Biochemist: The target is an RNA polymerase sigma factor from Planctomycetota, possibly a single domain of it: MMDDEALVHASRKGDRIAFDTLVGRYARAVLARQFAWTKDGSVAEDLAQETFLRAWQGLSRLKDPKAFGSWLLSISGFVGQEWLRRKQSEQRVRATLAPPPGPPRKDEGPDLPLARAVAELPPEVQHLLALRHDLGLTCEEIAKELGRPLGSVTKTLSRAYEQLRNRLEPT

The starting design is an 84-residue minibinder: SSSNYTPAEARRIVGRIASVLFDLQQEAVRDARGYSPEERRRILEKGEREALRELERLARANGLSPRDFRKLEKYLNLLFEIFL

This is the structural model for those sequences.
Amino acid sequence: MMDDEALVHASRKGDRIAFDTLVGRYARAVLARQFAWTKDGSVAEDLAQETFLRAWQGLSRLKDPKAFGSWLLSISGFVGQEWLRRKQSEQRVRATLAPPPGPPRKDEGPDLPLARAVAELPPEVQHLLALRHDLGLTCEEIAKELGRPLGSVTKTLSRAYEQLRNRLEPT
Amino acid sequence: SSSNYTPAEARRIVGRIASVLFDLQQEAVRDARGYSPEERRRILEKGEREALRELERLARANGLSPRDFRKLEKYLNLLFEIFL
């Protein structure tokens, strides 16, 4: 198994397979970090892709190849902060332009029975479902990222699926 | 080219497609009733493949963005996973 230093050196020479190997090592950590910022799996994936694109484009500027992991996480942080600033600016503009108060607005998006059922689950369970299904992490990867026993993760997800089945069973 | 929708229009299109996928999943779950666990799994897996083909068709027909396509694909995966 090549260490990060060797993969960085190969990647700098145009070895795309070497860079793909680095991506594979860090993708789940970057994705989980972006999800912590965004709470949206699709956005987290986009920001993770942006992170790796910037890493590829800036790889020649990494001064110490041994520091690839920490350097990549700093890029991830900048990408997340840029997104957060943009979102906060958008919220401020909307608040400034808000129409007079009207009746409480329901979600104008589609009425998705699965989304409603998931929203009724405890927030911790919703988080596990997002890691599993929005981010595509295995139960083992979730257990590692959350510092929880694998059995606890699988048991919680199994109970969640049972609850969702009960709510979504066809008539 | 394919993403000329306002955010509100995009949400409505995504929601209509999600409703189609939900209906297809419900049909597959009903079709699987009364079968052995192994045959039930086969029926549901077939239903998921058919629903994915329909998602792909509707995404092309409506010019769905790659982001919205991935969102619906993950929605579909969870819909079937909870019954598998």

How does it sit?

Structural biologist: All the structures and outcomes here are computed predictions, not laboratory measurements. The binder uses its first and third helices. On the first, Ala18 and Phe22 cover target Leu112, Pro113 and Leu168, while Gln26, Val29, Arg30 and the following loop's Arg33 gather around target Pro170. The third begins with Arg67, Arg70 and Lys74 forming salt bridges to target Glu45 and Asp46, then lays mostly hydrophobic side chains against target Leu114, His133 and the helix bearing Tyr161 to Leu168. Each round is compared with the parent sequence, the best design so far.

Biochemist: Round one swaps Gly15 to Ile and Phe83 to Trp. The glycine grazes target Pro110 and Leu112, and the phenylalanine rests on target Arg165, Leu168 and Glu169. What happens?

Structural biologist: The pair is heavily disfavored by the calculation. The binder can no longer be placed reliably, so there are no contacts to interpret. Both swaps add bulk, and either could be responsible.

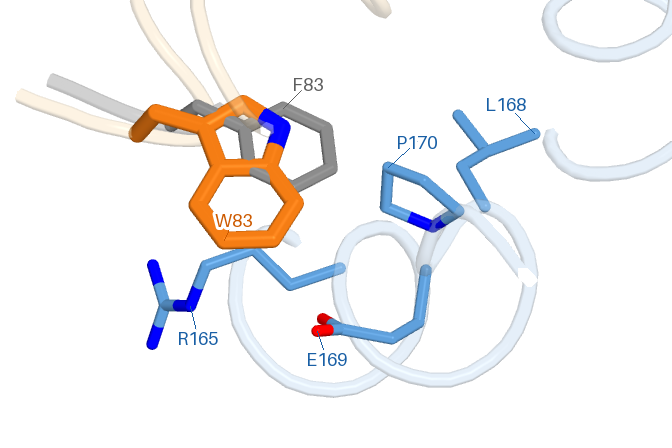
Phe83 to Trp beside target Arg165, Leu168 and Glu169, with the old side chain gray, the new one orange and target residues blue. Each close-up shows one of several predicted models, with close polar atoms joined by dashes; the text follows the consensus of the predictions, so the two can differ.

Biochemist: What about Ile82 to Val with Phe83 to Ile? Ile82 lies against target Tyr161 and Leu164, and its backbone hydrogen-bonds to target Arg165, which Phe83 also touches.

Structural biologist: This comes out far behind in the prediction, again without a trustworthy placement. Shrinking two neighboring hydrophobic residues may leave too little to cover that target helix.

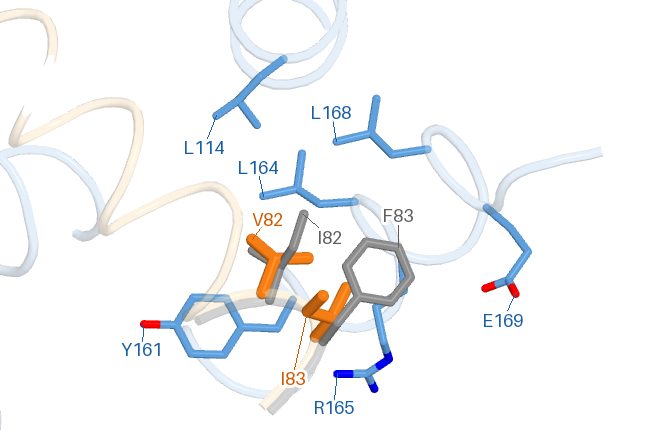
Ile82 to Val and Phe83 to Ile, overlaid on the earlier pose, near target Tyr161, Leu164, Arg165 and Leu168.

Biochemist: Round three pairs Ile82 to Val with Arg67 to Leu. That arginine contacts target Ser42 and forms a salt bridge with target Asp46.

Structural biologist: The predicted effect is negative. The binder shifts: Leu67 meets target Gln49, Val82 holds target Leu164 and Arg165 but not Tyr161, and binder Lys74 loses its bridge to target Glu45. Lost charge pairing and reduced packing could both contribute.

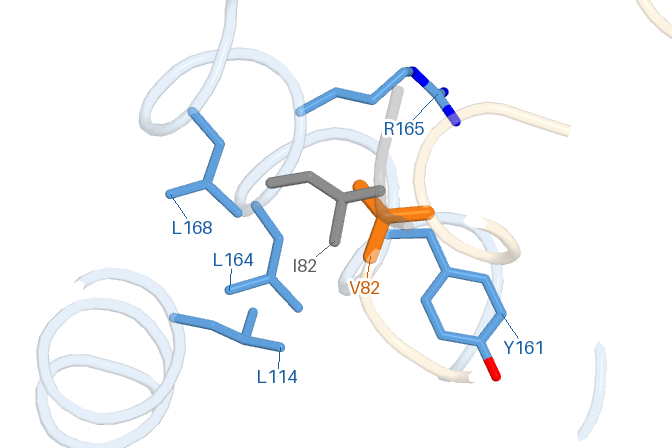
Ile82 to Val among target Leu114, Tyr161, Leu164 and Arg165.

Biochemist: Next come Glu73 to Leu and Leu78 to Phe, both on the third helix. Glu73 has no consistent target partner, while Leu78 touches target Leu114 and His133.

Structural biologist: The modelled interface improves greatly, and both swaps enter the parent sequence. Phe78 keeps those contacts and also reaches target Val118, Leu129 and Leu164, while binder Glu81 gains a hydrogen bond to target Tyr161. Leu73 still has no partner. The aromatic ring plausibly fills a hydrophobic pocket that leucine only partly occupies, though neither swap is tested alone.

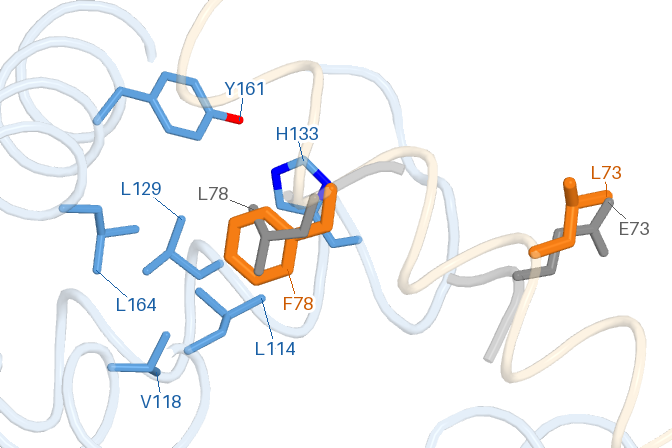
Leu78 to Phe and Glu73 to Leu, with target Leu114, Val118, Leu129, His133 and Leu164.

Biochemist: And Gln26 to Leu with Phe83 to Arg? Gln26 hydrogen-bonds to the backbone of target Leu168 and leans on target Pro170, and Phe83 sits on that same leucine.

Structural biologist: The calculation strongly disfavors them and finds no dependable arrangement. Leucine's side chain cannot make that hydrogen bond, and arginine would bring positive charge toward target Arg165. Either might unsettle this end.

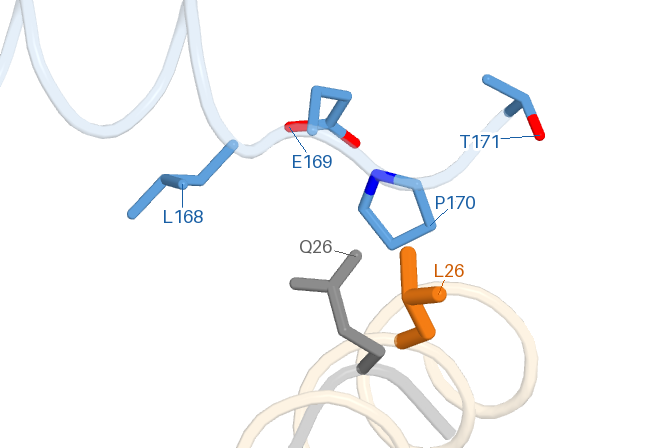
Gln26 to Leu, overlaid on the earlier pose, near target Leu168 and Pro170.

Biochemist: Round six has Arg11 to Glu and Phe22 to Ile. Arg11 skims target Asp107, and Phe22 lies across target Pro113 and Leu168.

Structural biologist: The modelled interaction gets weaker. Glu11 puts a negative charge near the negative target Asp107, and Ile22 hardly reaches the ring's former partners. Binder Ile82 picks up target Leu168, while binder Phe83 loses target Glu169. Repulsion and thinner packing are both reasonable explanations.

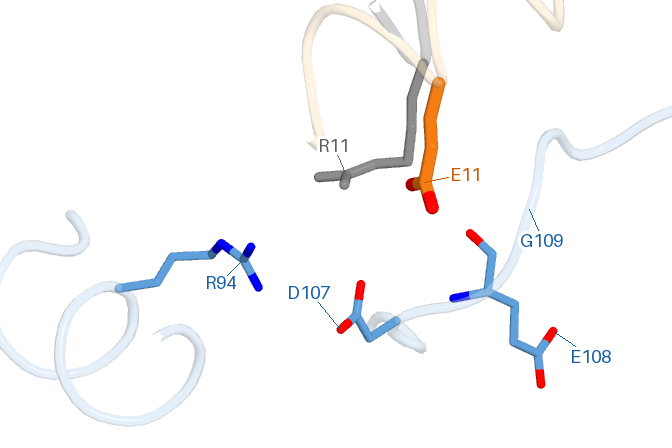
Arg11 to Glu near target Arg94, Asp107 and Glu108.

Biochemist: How do Glu48 to Gln and Phe83 to Trp fare? Glu48, on the second helix, makes no regular target contact, and Phe83 rests on target Arg165, Leu168 and Glu169.

Structural biologist: They come out ahead in the prediction and join the parent sequence. Trp83 contacts target Arg165 and Leu168, and Gln48 stays off the interface. With no new partners, the contacts don't explain the gain, though a broader ring may cover that surface better. This casts suspicion on Ile15 in round one, albeit in a different parent sequence.

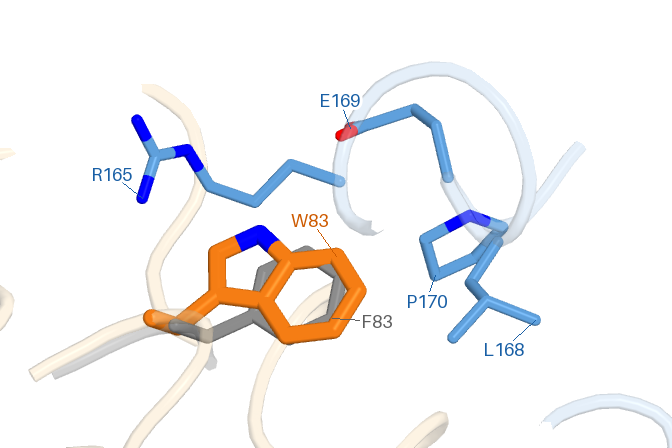
Phe83 to Trp alongside target Arg165, Leu168, Glu169 and Pro170.

Biochemist: Then there are Glu27 to Gln and Ala61 to Glu, on the first and second helices. Neither old residue has a lasting target contact.

Structural biologist: The predicted effect is neutral, so the parent sequence stands. Neither replacement engages the target, which probably explains it, although binder Arg67 slips off target Ser42.

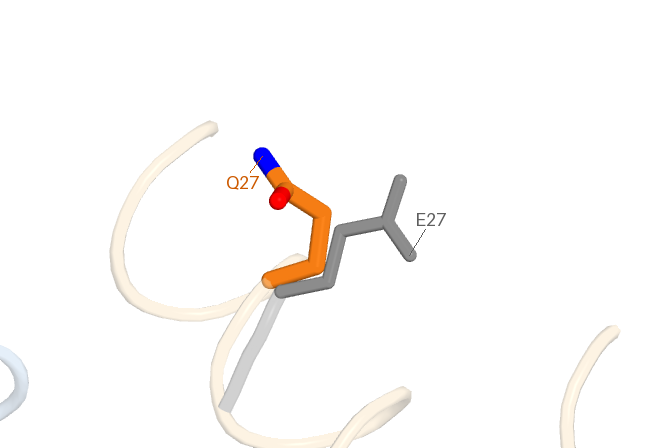
Glu27 to Gln, with no target residue near enough to draw.

Biochemist: Round nine combines Gly15 to Ile with Ser19 to Gln. Both old residues brush target Leu112, and the glycine also brushes target Pro110.

Structural biologist: The modelled interface deteriorates sharply. Ile15 presses on target Pro110, Gln19 lightly touches target Asp111 and Leu112, and binder Arg33 loses its packing against target Pro170. Perhaps the first helix needs a small residue to lie close to this target loop.

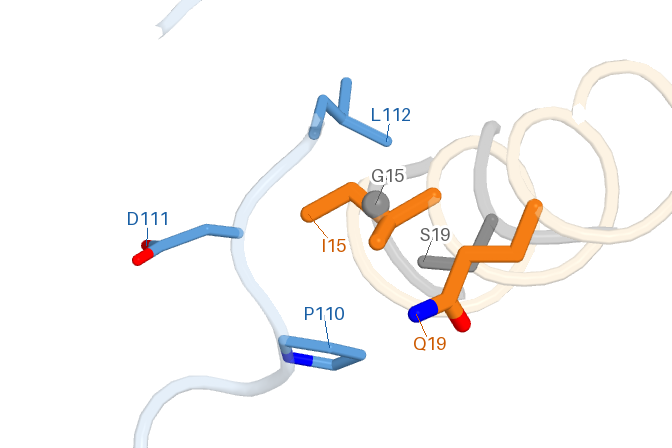
Gly15 to Ile and Ser19 to Gln beside target Pro110, Asp111 and Leu112.

Biochemist: What if Gly15 to Ile comes with Asp23 to Ala? The aspartate has no stable target contact.

Structural biologist: That also falls far behind in the prediction. Ile15 again meets target Pro110, and Ala23 makes no steady contact. Isoleucine here has now fared badly with three different companions, suggesting that its bulk is the problem despite the firmer contact.

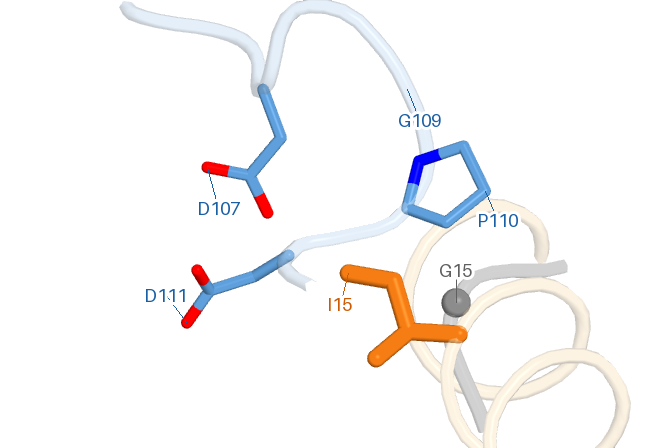
Gly15 to Ile near target Asp107, Gly109, Pro110 and Asp111.

Biochemist: Next are Val29 to Met and Lys71 to Asp. The valine sits against target Pro170, and the lysine just reaches target Ser42.

Structural biologist: The predicted effect is strongly negative, yet both positions keep those contacts. Binder Arg33 trades its salt bridge with target Glu169 for a hydrogen bond to the backbone of target Thr171, and binder Trp83 now touches that glutamate. Asp71 may be unwelcome near the target's acidic patch, but the contacts don't fully explain so large a drop.

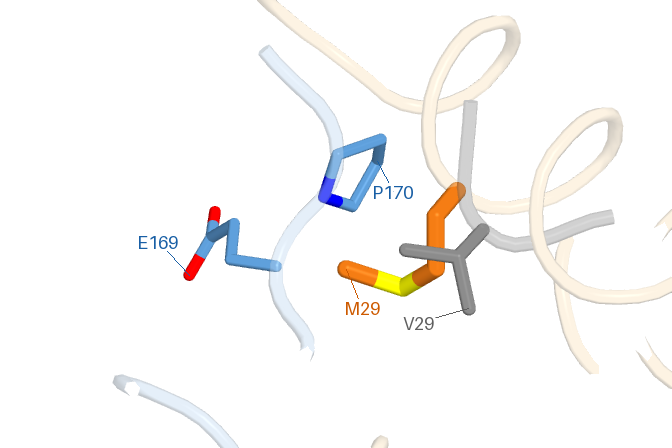
Val29 to Met next to target Glu169 and Pro170.

Biochemist: And Ala18 to Pro with Leu79 to Gln? The old residues rest on target Leu112 and Leu114, respectively.

Structural biologist: These are disfavored by the calculation. Pro18 retains target Leu112, but Gln79 scarcely meets target Leu114. Proline tends to distort helices, and polar glutamine is a poor partner for leucine, so either could be costly.

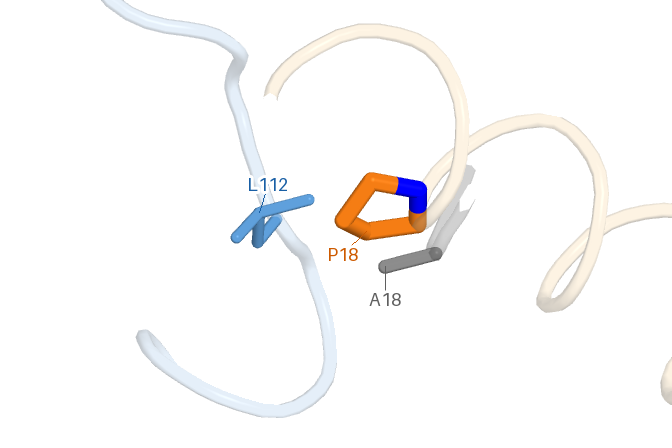
Ala18 to Pro beside target Leu112.

Biochemist: Round thirteen swaps Ser19 to Ile and Tyr75 to Leu. The serine grazes target Leu112, and the tyrosine covers target Leu114.

Structural biologist: The modelled interaction weakens. Both new side chains settle on target Leu112, and position 75 gives up target Leu114. Extra contact with the loop apparently cannot replace what the tyrosine provides.

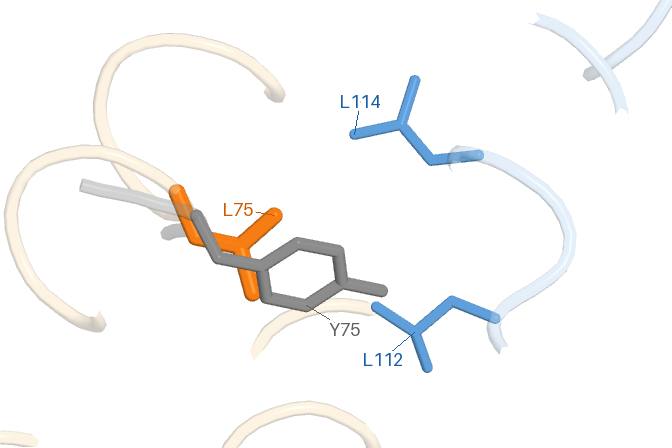
Tyr75 to Leu with target Leu112 and Leu114.

Biochemist: What about Arg70 to Glu and Glu81 to Phe? In this parent sequence, Arg70 only skims target Glu45. Glu81 forms a salt bridge with target Arg132, lies against target His133 and Tyr161, and hydrogen-bonds to that tyrosine.

Structural biologist: The modelled interface deteriorates. Phe81 keeps the packing but loses both polar links, and Glu70 has no steady partner. Binder Arg67 and Lys74 also lose their bridges to target Asp46 and Glu45. Charge matching probably suffers at both sites.

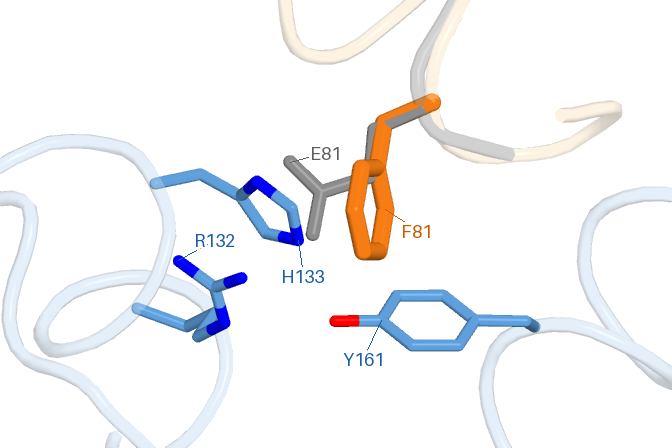
Glu81 to Phe among target Arg132, His133 and Tyr161.

Biochemist: Now take Ala8 to Leu and Ser19 to Ala. The old residues make glancing contacts with target Glu108 and Leu112, respectively.

Structural biologist: The prediction is essentially level, and neither swap is kept. Leu8 brushes target Asp107, and Ala19 brushes target Leu112. Such marginal contacts seem to contribute little.

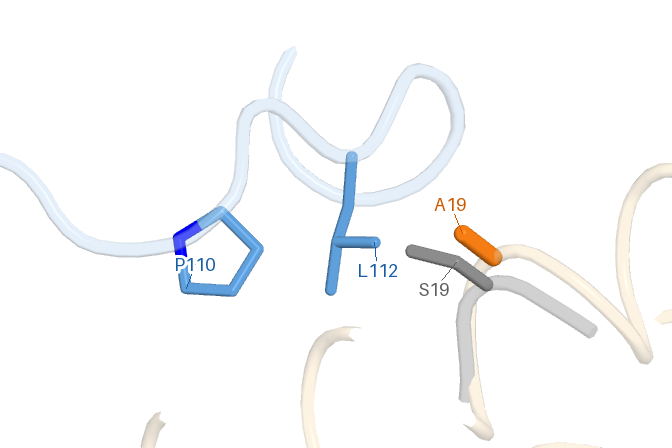
Ser19 to Ala near target Pro110 and Leu112.

Biochemist: And Lys74 to Gln with Glu81 to Val? Lys74 pairs with target Glu45, touches target Asp134 and hydrogen-bonds to its backbone. Glu81 still engages target Arg132, His133 and Tyr161.

Structural biologist: The pair comes out behind in the prediction. Gln74 keeps only the backbone hydrogen bond, Val81 only the packing on target Tyr161, and binder Arg67 leaves target Ser42. Removing the salt bridges is a likely cause, though the swaps' shares can't be separated.

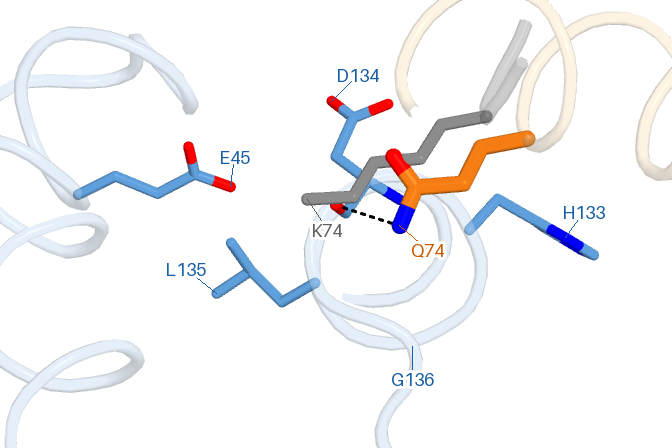
Lys74 to Gln beside target Glu45, His133 and Asp134.

Biochemist: Which design is best overall?

Structural biologist: The one from round seven, carrying Glu48 to Gln, Glu73 to Leu, Leu78 to Phe and Phe83 to Trp. It is far ahead of the start in the prediction, with a confidently modelled interface.

Its sequence is: SSSNYTPAEARRIVGRIASVLFDLQQEAVRDARGYSPEERRRILEKGQREALRELERLARANGLSPRDFRKLLKYLNFLFEIWL

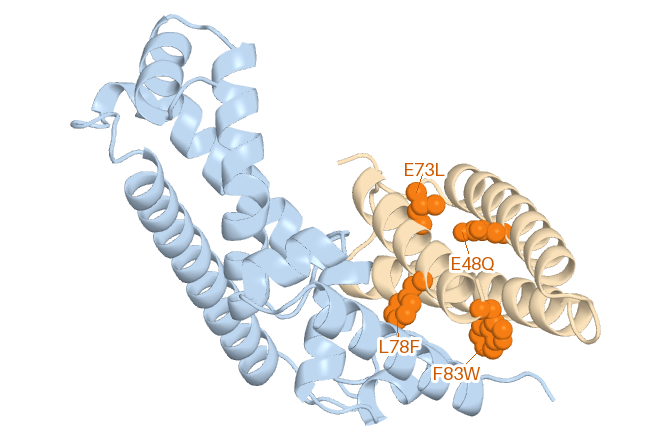
The whole final complex, with the target pale blue, the binder pale orange and side chains that differ from the start as orange spheres.

Biochemist: So what does this target want from a binder?

Structural biologist: Since the swaps come in pairs, single-position preferences are inferences. The predictions favor large aromatics on the third helix: Phe78 in the pocket around target Leu114, Val118 and Leu129, and Trp83 over target Arg165 and Leu168, supported by the binder's hydrophobic Phe22, Tyr75, Leu79 and Ile82. Around these they favor matched charges, with binder Arg67 and Lys74 facing target Asp46 and Glu45, and binder Glu81 facing target Arg132. Binder Gln26, Val29 and Arg33 are best kept around target Pro170. They disfavor bulky isoleucine at binder position 15, proline within the first helix, smaller or polar replacements in the hydrophobic patch, and acidic side chains near the target's own.